Engineer: The target is a DUF4911 domain-containing protein from Halanaerobiaceae, and the site is a mostly helical surface with adjoining loops. The binder is an antibody Fv.

Target sequence: MPDTREVMIKVPRKEIVFIDMLFKAYEGLAMVTVDKKEEGLIILDVTEGTKDDVLGILKNLQEKIPLQIIK

Starting binder: VH: EVQLVESGGGVVQPGGSLRLSCAVSGFTISNYAIHWVRQAPGKGLDWVSLIRGKGGNTYYADSVKGRFTISRDSSKNSLYLQMNSLRTEDTALYYCAKSTLFYGDGKLKIKAIWGQGTMVTVSS VL: DIQMTQSPSSLSASVGDRVTITCRASQSIYYGLNWYQQKPGKAPKLLIYVADNLQSGVPSRFSGSGSGTDFTLTISSLQPEDFATYYCQQFLSDTYTFGPGTKVDIK

Analyst: H: and L: mark the binder's heavy and light chains, each numbered sequentially; target residues have no prefix. All structures and binding effects here are computed estimates, untested by experiment.

Engineer: The starting design is our reference until something beats it. The first round puts tyrosine in place of H:Phe102, a CDR-H3 residue grazing Asp53. Would it bind better or worse?

Analyst: Neither; predicted binding is about the same. Tyrosine also only grazes Asp53, so its hydroxyl apparently adds little.

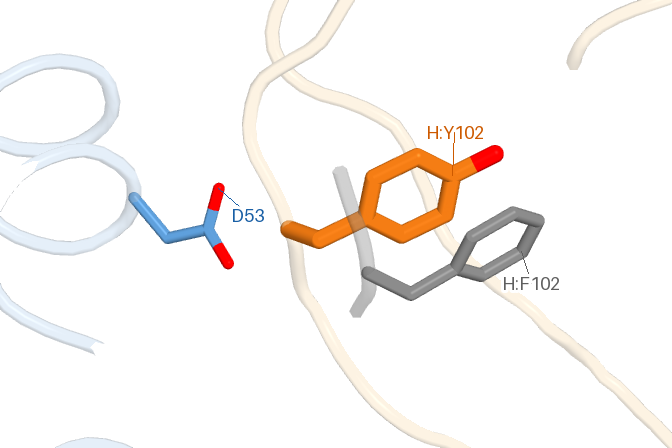
Tyrosine in place of H:Phe102 near Asp53, with the old side chain gray, the new orange and the target blue. The close-ups each come from a single predicted structure, whose polar contacts are dashed; the text follows the consensus of the predictions, so the two can differ.

Engineer: L:Phe91 in CDR-L3 rests against Phe18, Leu22, Ala25 and Tyr26. What's tyrosine in its place likely to do to binding?

Analyst: Likely nothing. It loses Phe18 but keeps the others, suggesting either ring suits this hydrophobic patch.

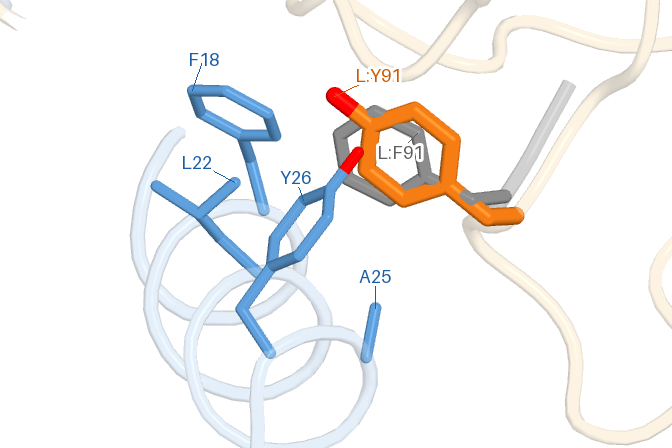
Tyrosine in place of L:Phe91, with Phe18, Leu22, Ala25 and Tyr26.

Engineer: With glycine in place of that same L:Phe91, and serine in place of L:Asp94, which skims Met21, would binding get stronger?

Analyst: No, it is predicted to weaken greatly, and no reliable bound structure emerges. Losing the ring probably leaves the patch uncovered, though serine may contribute.

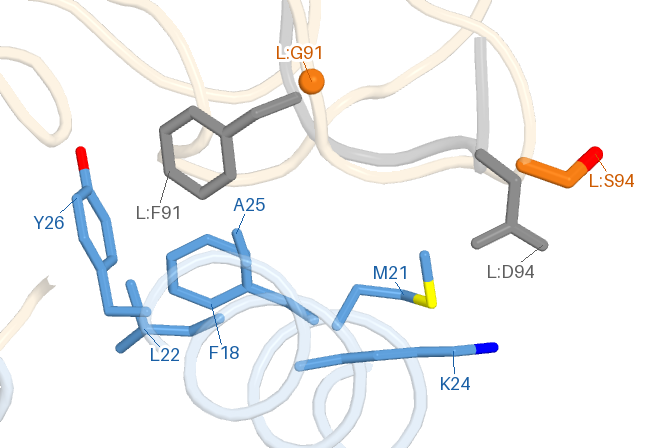
Glycine in place of L:Phe91 and serine in place of L:Asp94, overlaid on the reference pose near Phe18, Met21 and Tyr26.

Engineer: L:Leu92 contacts Phe18 and Met21. True or false: asparagine in its place changes binding very little.

Analyst: True, as modelled. Asparagine keeps only Met21, while L:Tyr30 gains Met21 and loses its hydrogen bond to Lys14's backbone. Position L:92 seems not to require a hydrophobic residue.

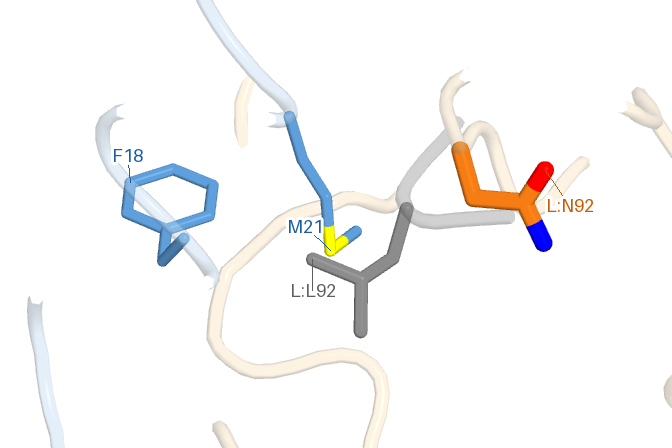
Asparagine in place of L:Leu92, with Phe18 and Met21.

Engineer: In CDR-L1, L:Tyr31 contacts Phe18, Lys64 and Ile65 and hydrogen-bonds to Lys64's backbone. In CDR-L2, L:Asp52 salt-bridges Lys64 and L:Asn53 hydrogen-bonds to Asn60. Would tryptophan, arginine and valine in their respective places disrupt binding?

Analyst: Yes, predicted binding suffers. The new contacts are uncertain. Arginine could repel Lys64, but no mutation is isolated.

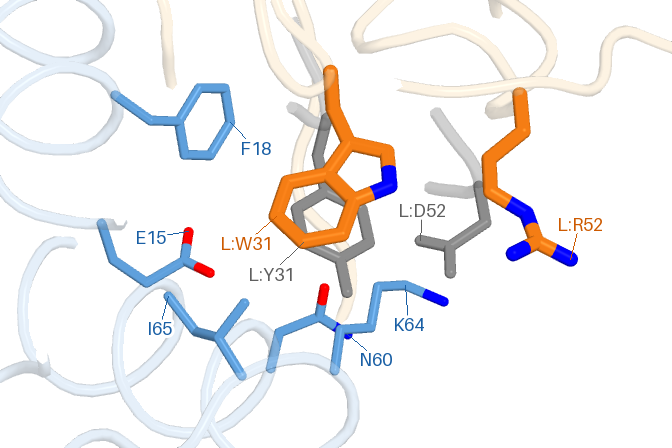
Tryptophan in place of L:Tyr31 and arginine in place of L:Asp52, with Phe18, Asn60 and Lys64.

Engineer: H:Arg52 in CDR-H2 lies against Lys24 and hydrogen-bonds to its backbone; L:Gly32 grazes Phe18. Classify tyrosine in place of H:Arg52 plus phenylalanine in place of L:Gly32: affinity-enhancing, affinity-reducing or neutral?

Analyst: Strongly affinity-reducing, by prediction, with no dependable pose. Lost arginine contacts or crowding where glycine sat could be responsible.

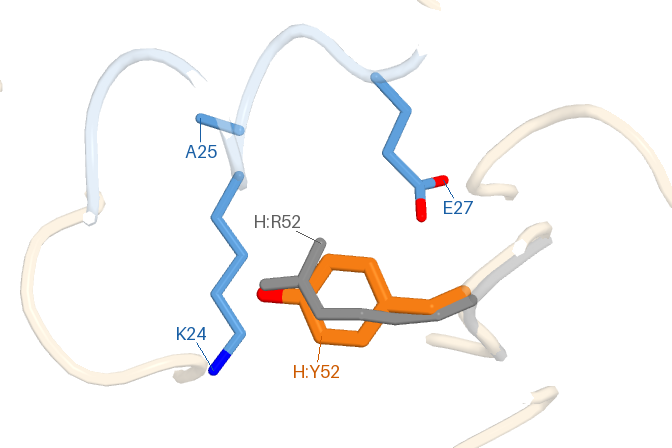
Tyrosine in place of H:Arg52, overlaid on the reference pose near Lys24, Ala25 and Glu27.

Engineer: H:Gly53 hydrogen-bonds to Glu27 through its backbone. Take leucine in its place, arginine in place of L:Gly32 by Phe18, and isoleucine in place of L:Asn53, Asn60's partner. Better or worse than the reference?

Analyst: Far worse in predicted binding. The complex cannot be placed with confidence, but either glycine position may lack room for a large side chain.

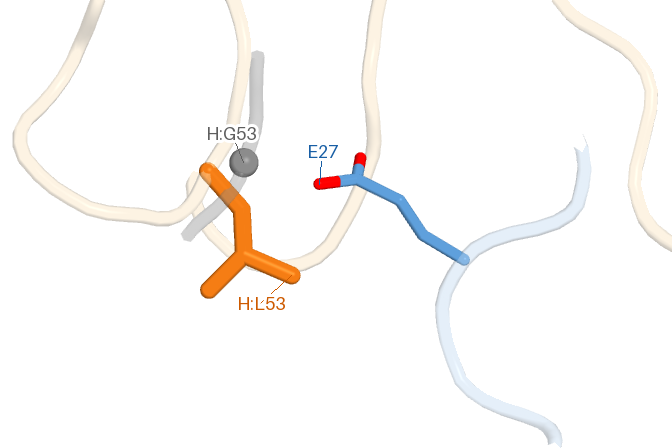
Leucine in place of H:Gly53, overlaid on the reference pose near Glu27.

Engineer: The backbone of H:Ala33 in CDR-H1 also bonds to Glu27. What's lysine in its place likely to do, alongside phenylalanine in place of L:Leu92, which touches Phe18 and Met21?

Analyst: Likely very little. Lysine keeps the Glu27 bond and reaches Lys24's backbone, H:Arg52 salt-bridges Glu27, and phenylalanine trades Phe18 for Val17. Packing lost at L:Phe91 and L:Tyr96 may offset the gains.

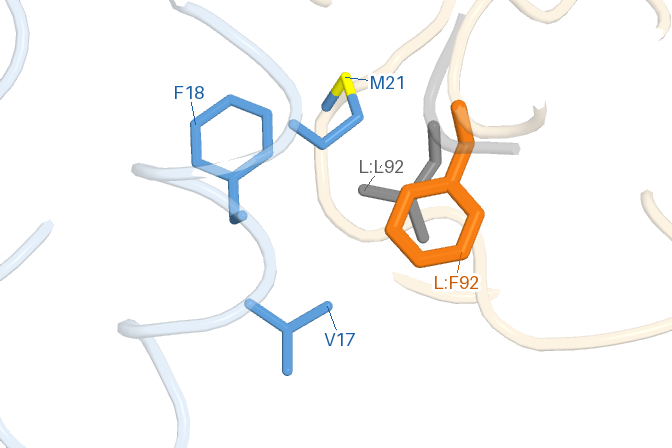
Phenylalanine in place of L:Leu92, with Val17, Phe18 and Met21.

Engineer: In CDR-L1, L:Ile29 skims Phe18, while L:Tyr30 contacts Lys14 and Phe18 and bonds to Lys14's backbone. With leucine and glutamate in their respective places, would binding get stronger?

Analyst: Yes, it is predicted to, and this becomes the reference. Leucine still skims Phe18. Glutamate keeps Phe18 but loses Lys14 and sits near the like-charged Glu15, while H:Lys54 gains Met31. These contacts don't readily explain the improvement.

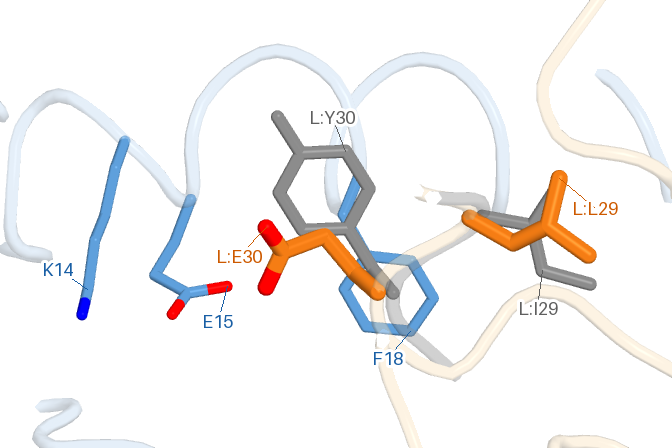
Glutamate in place of L:Tyr30 and leucine in place of L:Ile29, with Lys14, Glu15 and Phe18.

Engineer: Next come methionine in place of H:Leu101, which contacts Tyr26 and Ile57, tyrosine in place of H:Phe102 by Asp53, and tryptophan in place of L:Glu30 on Phe18. True or false: binding changes very little.

Analyst: False; predicted binding improves, and all three join the reference. Methionine additionally reaches Leu22, Phe23 and Leu29, while tyrosine brushes Leu29 and Ile57. Tryptophan covers Lys14, Glu15, Val17 and Phe18 and restores the Lys14 backbone bond. Broader packing and relief of charge repulsion plausibly help, though the credit can't be divided.

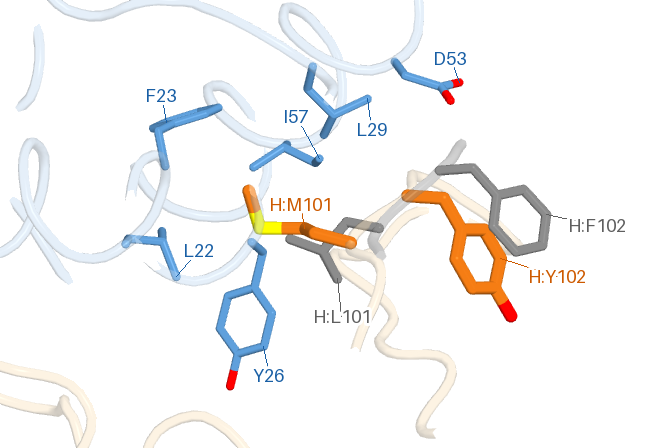
Methionine in place of H:Leu101 and tyrosine in place of H:Phe102, with Leu22, Phe23, Tyr26, Leu29 and Ile57.

Engineer: H:Lys54 touches Met31 and bonds to Glu27 through its backbone; L:Ser93 grazes Met21. Would glutamine and glycine in their respective places disrupt binding?

Analyst: Yes, modelled binding weakens. Glutamine keeps Met31 but loses the Glu27 bond, and L:Phe91 slips off Phe18. Either loss could matter, and glycine may loosen CDR-L3.

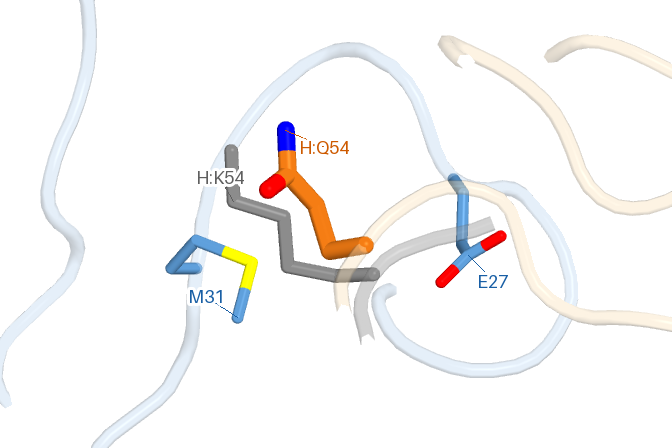
Glutamine in place of H:Lys54, with Glu27 and Met31.

Engineer: H:Met101 sits among Leu22, Phe23, Tyr26, Leu29 and Ile57. How would you classify isoleucine in its place?

Analyst: Sharply affinity-reducing, as computed. Isoleucine retains only Tyr26 and Leu29, and H:Lys54 loses its Glu27 bond. A shorter, branched side chain probably can't match methionine's reach.

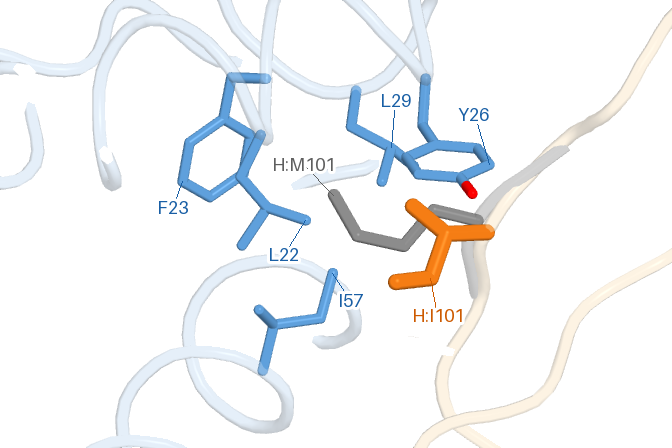
Isoleucine in place of H:Met101, with Leu22, Phe23, Tyr26, Leu29 and Ile57.

Engineer: Would tryptophan in place of H:Met101, among those same residues, bind better or worse?

Analyst: Much worse, the prediction says. It keeps all but Phe23, yet H:Lys54 and H:Leu108 lose backbone bonds to Glu27 and Asn60. The rigid bulk may displace its surroundings, so shape seems to matter beyond hydrophobicity.

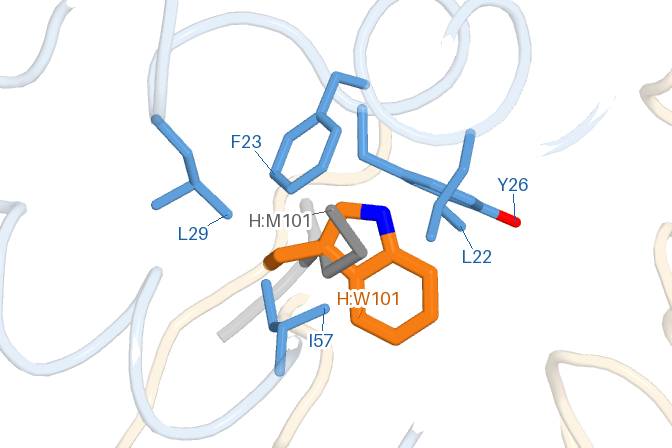
Tryptophan in place of H:Met101, with Leu22, Phe23, Tyr26, Leu29 and Ile57.

Engineer: L:Asn53 now only grazes Lys64, and L:Phe91 still covers its hydrophobic patch. What are lysine and glutamine in their respective places likely to do to binding?

Analyst: Likely diminish it greatly. Lysine touches Asn60 and salt-bridges Glu63 but approaches the positive Lys64. Glutamine hydrogen-bonds to Tyr26 but abandons Phe18 and Leu22. The polar gains apparently can't repay the lost packing and possible repulsion.

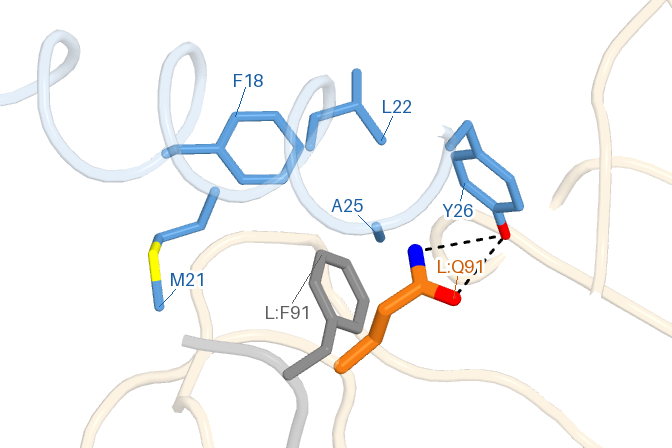
Glutamine in place of L:Phe91, with Phe18, Leu22, Ala25 and Tyr26.

Engineer: The framework residue L:Tyr49 has no consistent target contact. With phenylalanine in its place, would binding get stronger?

Analyst: Yes, far stronger by prediction, making this the reference. Phenylalanine has no consistent contact either. However, backbone hydrogen bonds return between H:Tyr103 and Asp53 and between L:Tyr31 and Lys64, and H:Leu108 settles against Asn60. Some packing goes, including H:Met101 against Leu22. Removing the hydroxyl may let nearby loops resettle, but the contacts give no direct explanation.

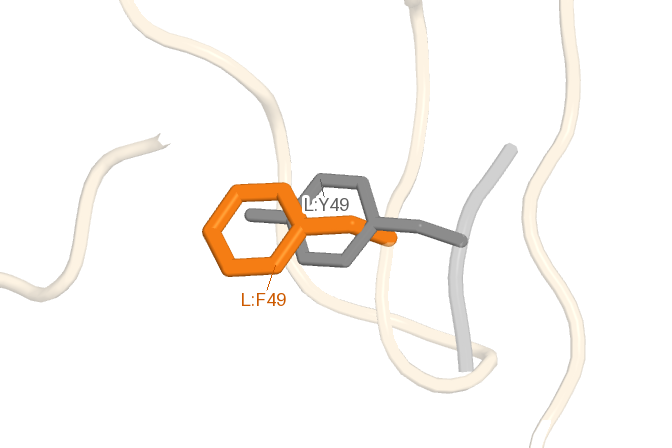
Phenylalanine in place of L:Tyr49, with no target residue close enough to draw.

Engineer: Consider methionine in place of L:Leu29, which skims Phe18, glutamate in place of L:Asp52, Lys64's salt-bridge partner, and isoleucine in place of L:Leu92, on Phe18 and Met21. True or false: binding changes very little.

Analyst: True, as predicted, so the reference stands. Those contacts persist, and glutamate also leans on Lys64, as might be expected of conservative mutations.

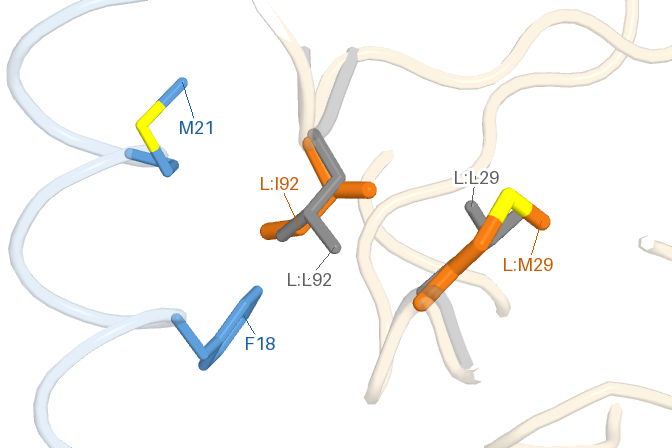
Isoleucine in place of L:Leu92 and methionine in place of L:Leu29, with Phe18 and Met21.

Engineer: Which design is best overall?

Analyst: The one carrying H:Met101, H:Tyr102, L:Leu29, L:Trp30 and L:Phe49. It is predicted to bind far better than the start, with a confidently modelled interface.

Final binder: VH: EVQLVESGGGVVQPGGSLRLSCAVSGFTISNYAIHWVRQAPGKGLDWVSLIRGKGGNTYYADSVKGRFTISRDSSKNSLYLQMNSLRTEDTALYYCAKSTMYYGDGKLKIKAIWGQGTMVTVSS VL: DIQMTQSPSSLSASVGDRVTITCRASQSLWYGLNWYQQKPGKAPKLLIFVADNLQSGVPSRFSGSGSGTDFTLTISSLQPEDFATYYCQQFLSDTYTFGPGTKVDIK

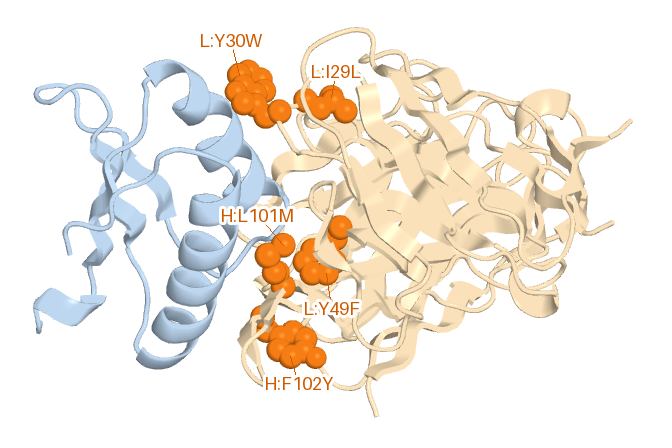
The final complex, with the target pale blue, the binder pale orange and side chains that differ from the start as orange spheres.

Engineer: What does this target want from a binder?

Analyst: The predictions favor well-fitted hydrophobic cover over Phe18, Leu22, Tyr26 and Ile57. That means an aromatic ring at L:91 and flexible methionine at H:101, supported by L:Trp30, L:Tyr31, H:Leu108 and H:Ile110. Around that core, they favor keeping the heavy-chain backbone bonds to Glu27, H:Arg52 against Lys24, and an acidic L:52 facing Lys64. Phenylalanine at L:49 appears to help indirectly, while L:92 tolerates variety.

They disfavor isoleucine or tryptophan at H:101. Judging only from combined mutations, they also argue against removing the L:91 ring, enlarging L:Gly32 or H:Gly53, and placing positive charge beside Lys64.